Side-chain swaps in a minibinder against a CN hydrolase domain-containing protein

The starting design was a 67-residue minibinder that lay with its third strand along a strand of the target, a CN hydrolase domain-containing protein. All structures and binding changes described here are computational predictions rather than experimental observations.

Target sequence: MGRTVTVATTQMTCSWDIEENLAKAEQNVRAAAAAGANIILLQELFEAPYFCQEQLAKHYALANPVEGNPLIERFARLAKELGVVLPISFFERAGNAYFNSLVVIDADGMTVGLYRKSHIPDGPGYQEKFYFSPGDTGFKPFDTSFGRIGVLICWDQWFPEAARCLALQGAELLFYPTAIGSEPPPAPPVSSYLHWQRVMAGHSGASMVPVIAANRMGREVFDASEITFYGWKWLPAPQWRP

Starting binder: GEILIEVPDSVQLPLLVEPPPDGGVHVVTFSDEDGRRRIRVRTPADSEPRVEAEASDPDALRIRRRR

Structure prediction before any mutation:
Amino acid sequence: MGRTVTVATTQMTCSWDIEENLAKAEQNVRAAAAAGANIILLQELFEAPYFCQEQLAKHYALANPVEGNPLIERFARLAKELGVVLPISFFERAGNAYFNSLVVIDADGMTVGLYRKSHIPDGPGYQEKFYFSPGDTGFKPFDTSFGRIGVLICWDQWFPEAARCLALQGAELLFYPTAIGSEPPPAPPVSSYLHWQRVMAGHSGASMVPVIAANRMGREVFDASEITFYGWKWLPAPQWRP
Amino acid sequence: GEILIEVPDSVQLPLLVEPPPDGGVHVVTFSDEDGRRRIRVRTPADSEPRVEAEASDPDALRIRRRR
């Protein structure tokens, strides 16, 4: 029976200065570790603004392979130094295919898993199908120094079978890095925030496991699109056992 | 700020934790001891954690706030 696990979520604005974003993310990770966190969740695709608001070939320059990835190497060193688990979201290139991906880095700095986002959004402001193929890694939990965890990414949250598959395979915690906010004009000004909260609470309630999200923050404006990201991080109540 | 919440294992506790408005770090500790769950929520010094909790037996719910 697990006795104690400390989870942190982080949330930050992003600029086109990649090193500034990475330094800010690292500062948040260090602050969370100093506060006792064992597993620290960063937001989806935190290296840059949510570039999926545009459909531009130049943004493929953000993609890197898993092997030799400087972002993964940087955060692997950080995870080992601090003794923390880090799920790290990034734009992956795999040969001629591209994915919205996440690696789970264990507390010893070793990567124990790769997840490729299975459900890819394709609507105004959230044009991810321009960049990403649907993931091919399935829904499998990863064993870490602080428990067996499930990881999903943003739009996966609308598909309850993803969370349920992970729970049935023994995930003790479910993590969702996200980038969710307003719908850009000319969409009606209806907020999806309460719907999002209800769906996430549903995952936690149905599977009796904690569900943790870390969302991008701020207002990001592009030529033909703008999104204000919700400042809400969802940390549903823990279930009977961690 | 900091909130400590204690509930028995037999009590369902849907917990909503509101993040700080300016971003940053939000830390939640889950622990289980002697049939009681403890949830500690910490936020940056200039913010207060907001917690919504619903228990089937509200008298079984213990909440302490630290200043």

Binder G24, H26, V28, F30 and D32 formed a ladder of backbone hydrogen bonds with target Q11, T9, V7, V5 and R3, respectively. Beside it, binder V25 rested against target helix residues N28 and A32. Each variant was compared with its parent, the best design up to that point.

The first swap was R42Y, in the binder's fourth strand, where the arginine lay against target A35 and hydrogen-bonded to its backbone. The variant scored below the parent and could not be placed reliably on the target. Arginine's long, flexible side chain may reach that backbone in a way a rigid ring cannot.

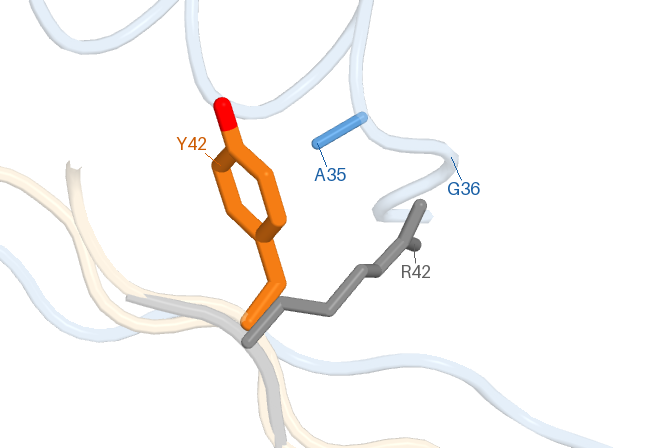
R42Y near target A35 and G36, with the old side chain in gray, the new one in orange and target residues in blue. Here and below, any dashes link polar atoms that lie close in one sampled model; the text goes by what most predictions agree on, which may be fewer bonds.

H26A changed a third-strand residue whose contact was a backbone bond to target T9. It was predicted to bind more tightly and became the parent. Alanine kept the bond and also packed against target W232, so a small nonpolar group probably fits beside that ring more comfortably than histidine.

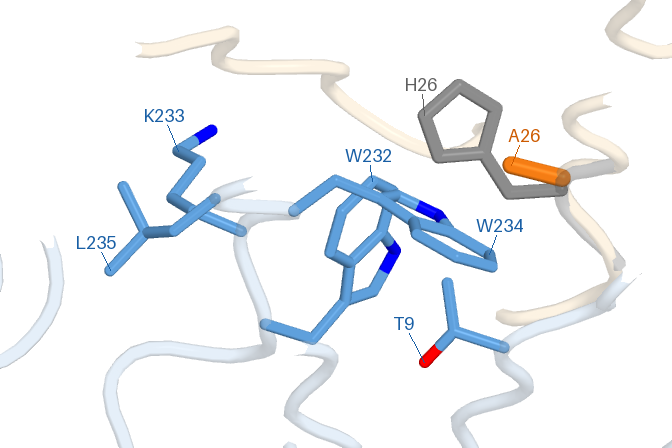
H26A with target T9 and W232 through L235.

Further along that strand came V28I. The valine paired with the backbone of target V7 and touched target W234. This variant scored above the parent and was carried forward. Isoleucine preserved the pairing and packed against target V7 and L235 instead, suggesting that its extra carbon filled this hydrophobic patch better.

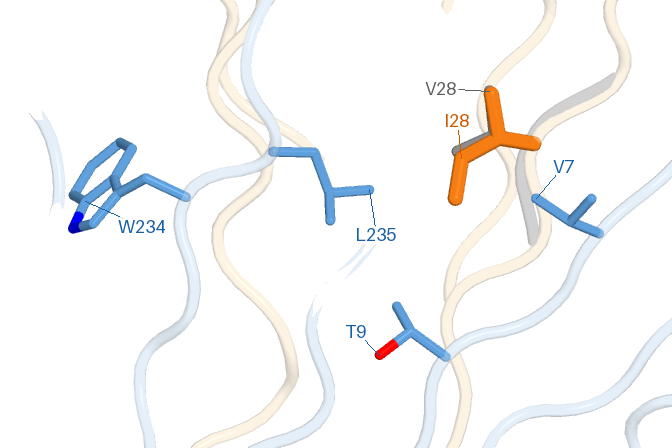
V28I with target V7, T9, W234 and L235.

T29L and R42V were made together. Binder T29 both hydrogen-bonded to and leaned on target T6, while binder R42 bonded to the backbone of target A35. The pair scored far below the parent, with no dependable binding pose. Both swaps removed hydrogen-bonding side chains, a plausible cost, though their shares cannot be separated.

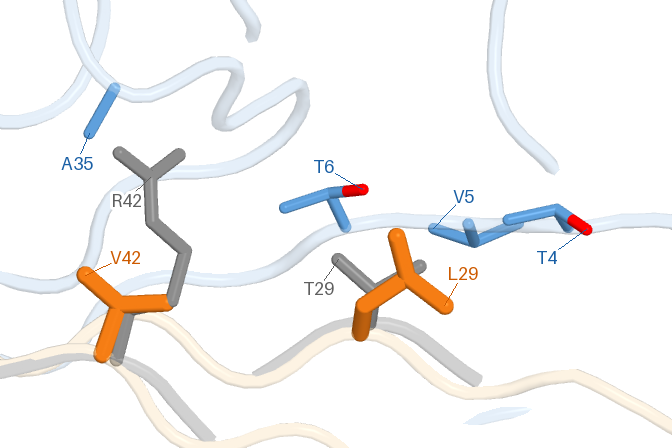
T29L and R42V with target T4, V5, T6 and A35.

E52L replaced a glutamate in the binder's fifth strand that had no consistent target contact. Predicted binding was much weaker, and the placement was uncertain. The contacts offer no explanation.

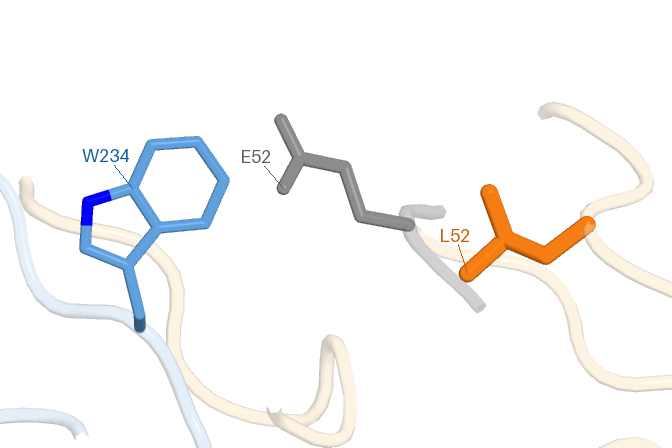
E52L near target W234, with the variant laid onto the parent's pose.

Another variant combined P21Y and F30A. Binder P21, in a loop, only grazed target M217, whereas F30 paired with target V5 and packed against target P210 and P238. It scored well below the parent. Tyrosine still just brushed M217, and alanine kept the backbone bond but lost the packing. Removing the ring is the likelier cause, although neither swap was tested alone.

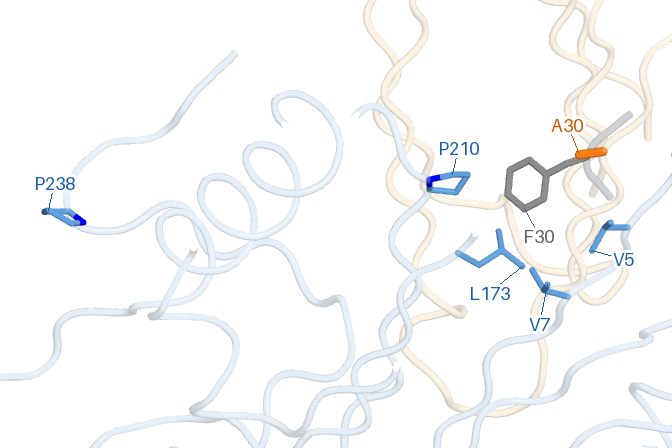
F30A with target V5, V7, L173, P210 and P238.

Next, D32R was paired with E52L. Binder D32 ended the ladder opposite target R3, and E52 still had no regular partner. This combination was predicted to bind much more tightly and became the parent. The binder shifted: R32 hydrogen-bonded to the backbone of target M1, and L52 packed against target Q197. Binder Q12 also gained contact with target M208, and binder P14 with target S204 and G205. Since E52L alone had scored poorly, its effect evidently depended on context, and the two swaps may have favored the new position together.

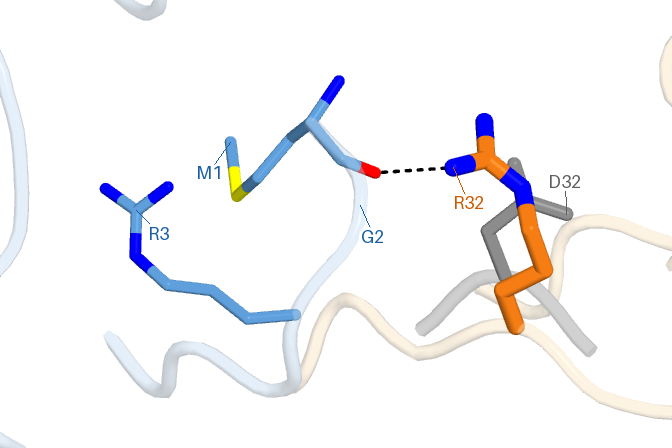
D32R with target M1, G2 and R3.

L15H altered the binder's second strand, where the leucine made backbone bonds to target S204 and V211 and packed against target P210. The variant fell far below the parent. The binder moved, histidine settled against target A201 and W234, and the packing of binder Q12 and P14 around target S204, G205 and M208 disappeared. A polar ring probably could not sit where leucine had, disturbing its neighbors too.

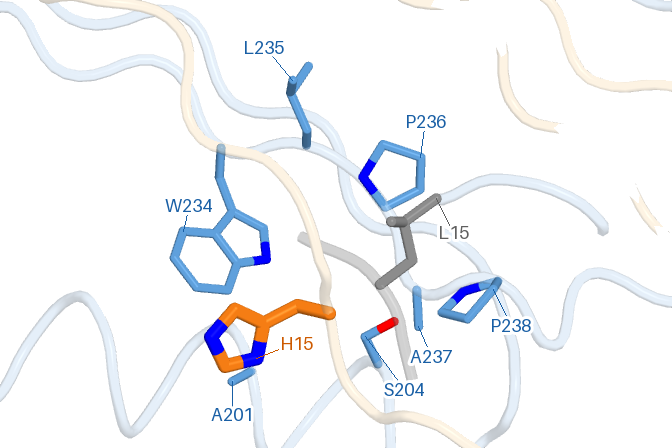
L15H with target A201, S204 and W234 through P238.

P20V replaced a binder loop proline whose backbone hydrogen-bonded to target Q11. The prediction was for much weaker binding. In a shifted pose, valine only skimmed target Q11 and W232, and binder P14 lost its packing despite new contacts elsewhere. Proline's restricted backbone may have held the loop in a shape suited to the Q11 bond.

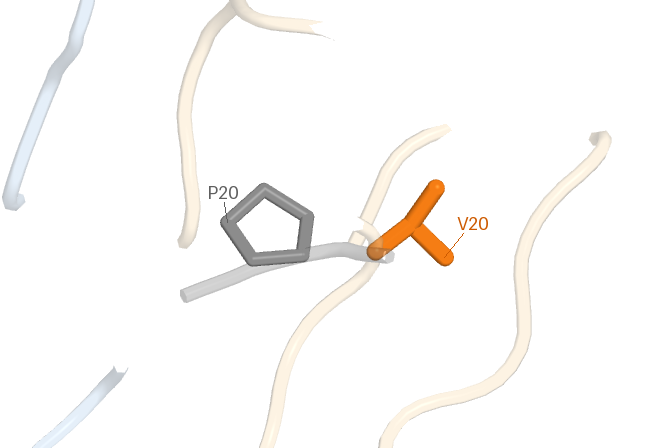
P20V with the old binder laid onto the new pose, where no target residue is close enough to be drawn.

P14N changed the binder loop proline that sat against target S204, G205 and M208. It scored far below the parent. Asparagine found a hydrogen bond to target Q239, but the binder moved, its Q12 left target M208, and its L15 lost target S204 and P210. One polar contact apparently could not replace the fit of a compact, rigid ring.

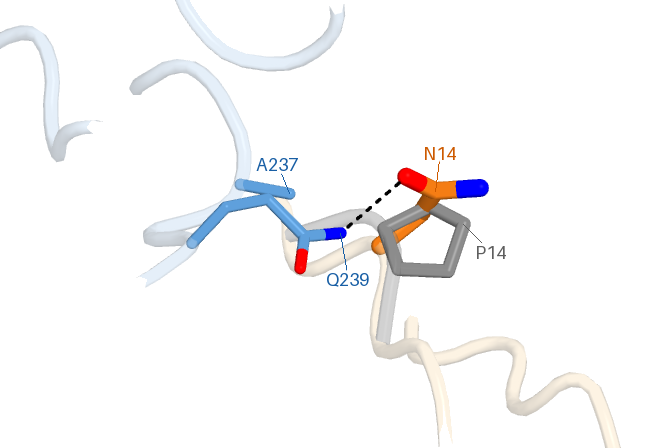
P14N near target A237 and Q239, with the old binder laid onto the new pose.

I28K revisited the binder isoleucine that paired with and packed against target V7. The variant was predicted to bind much more weakly, and no trustworthy pose emerged. Lysine likely put a charge in hydrophobic surroundings, and it lacks the branching near the backbone that makes valine and isoleucine good strand formers.

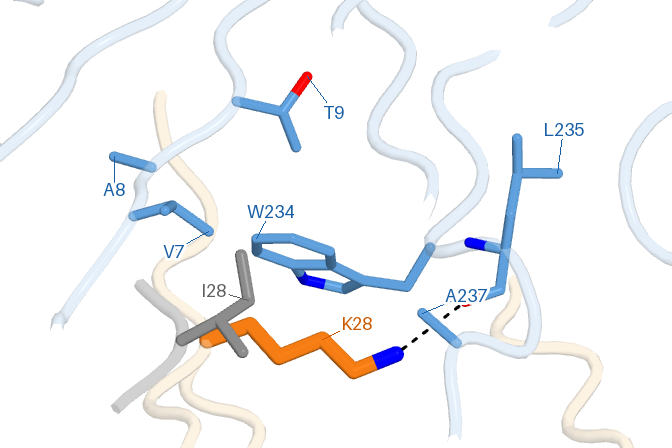
I28K with target V7, A8, T9, W234, L235 and A237.

I28V and L52E together restored two starting residues, replacing side chains that touched target V7 and Q197, respectively. The result scored far below the parent. Valine kept its backbone bond and returned to target W234, glutamate found no lasting partner, and the binder shifted so that its P14 lost its packing. D32R was still present, so it was apparently insufficient to hold the parent's pose, though the loss cannot be assigned to either reversal.

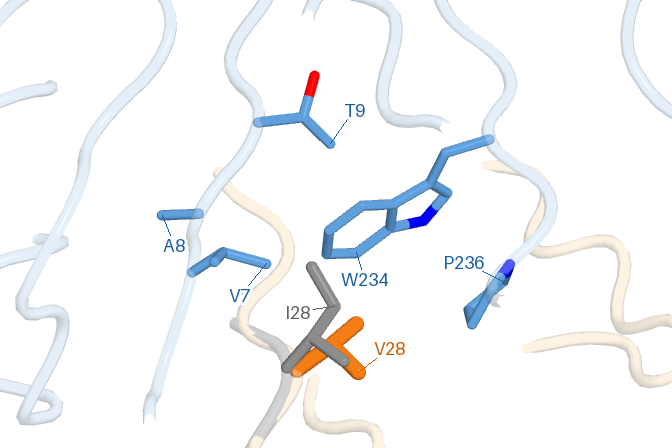
I28V with target V7, A8, T9, W234 and P236.

E18Q was then combined with A26E. Binder E18, in a loop, hydrogen-bonded to target Y193 and Q197 and packed against target Y193 and W196, while A26 paired with target T9. Much weaker binding was predicted. Yet all those contacts survived, so they do not explain the drop. Crowding a charge into position 26 or removing one from position 18 could each have contributed.

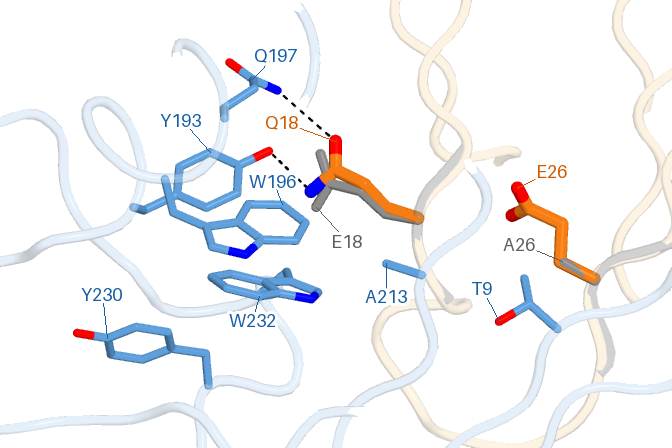
E18Q and A26E with target T9, Y193, W196, Q197, A213, Y230 and W232.

E18V changed that same glutamate alone, at its site against target Y193, W196 and Q197. It scored below the parent. Valine packed against target W196, W232 and L235 but could not make the side-chain hydrogen bonds, and binder V17 lost contact with target I212. The added hydrophobic contact seemingly did not repay those losses.

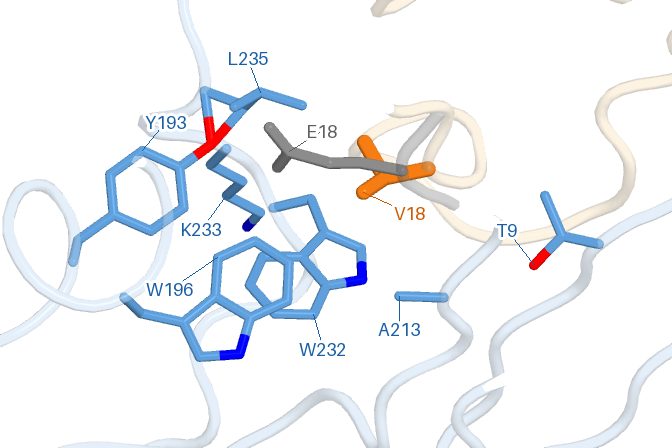
E18V with target T9, Y193, W196, A213, W232, K233 and L235.

L16H replaced a second-strand binder leucine that packed against target Q197, M200 and V211. This variant was predicted to bind more weakly. Histidine retained M200 and hydrogen-bonded to the backbone of V211, but gave up the other packing, which suggests that nonpolar coverage mattered more here than an added bond.

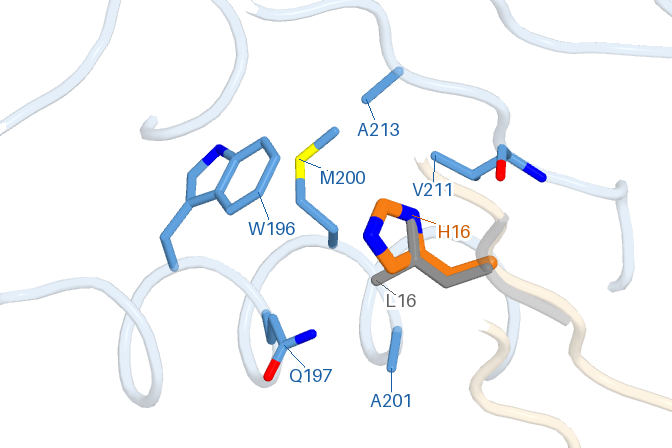
L16H with target W196, Q197, M200, A201, V211 and A213.

The best design overall carried H26A, V28I, D32R and E52L. It scored far above the start, with a confidently predicted interface.

Final binder: GEILIEVPDSVQLPLLVEPPPDGGVAVITFSREDGRRRIRVRTPADSEPRVLAEASDPDALRIRRRR

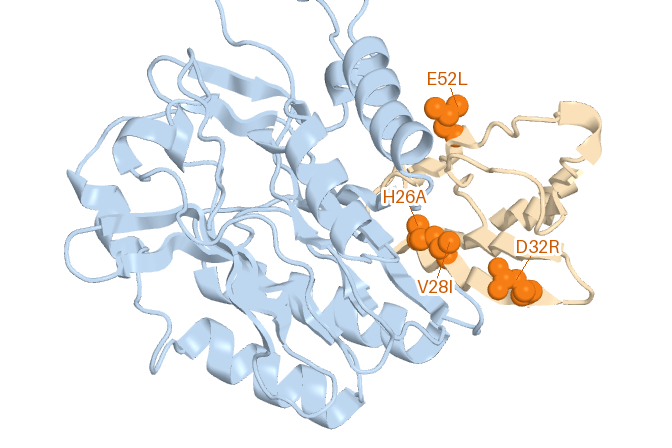
The whole final complex, with the target in pale blue, the binder in pale orange and side chains that differ from the start as orange spheres.

For this target, the predictions favor backbone pairing in two places: binder residues 24 to 30 along target Q11 to V5, and binder L15 and V17 along target V211 and A213. On the binder, they favor a small side chain at 26, isoleucine at 28, leucines at 15 and 16, prolines at 14 and 20, and probably an aromatic ring at 30. Hydrogen-bonding side chains appear useful at 18 and 42, and possibly 29, with glutamate at 18 reaching target Y193 and Q197. R32 and L52 are best kept as a pair. The models argue against putting polar or charged groups into the hydrophobic sites, replacing those two prolines, or trading hydrogen bonds at 18 and 42 for nonpolar contact.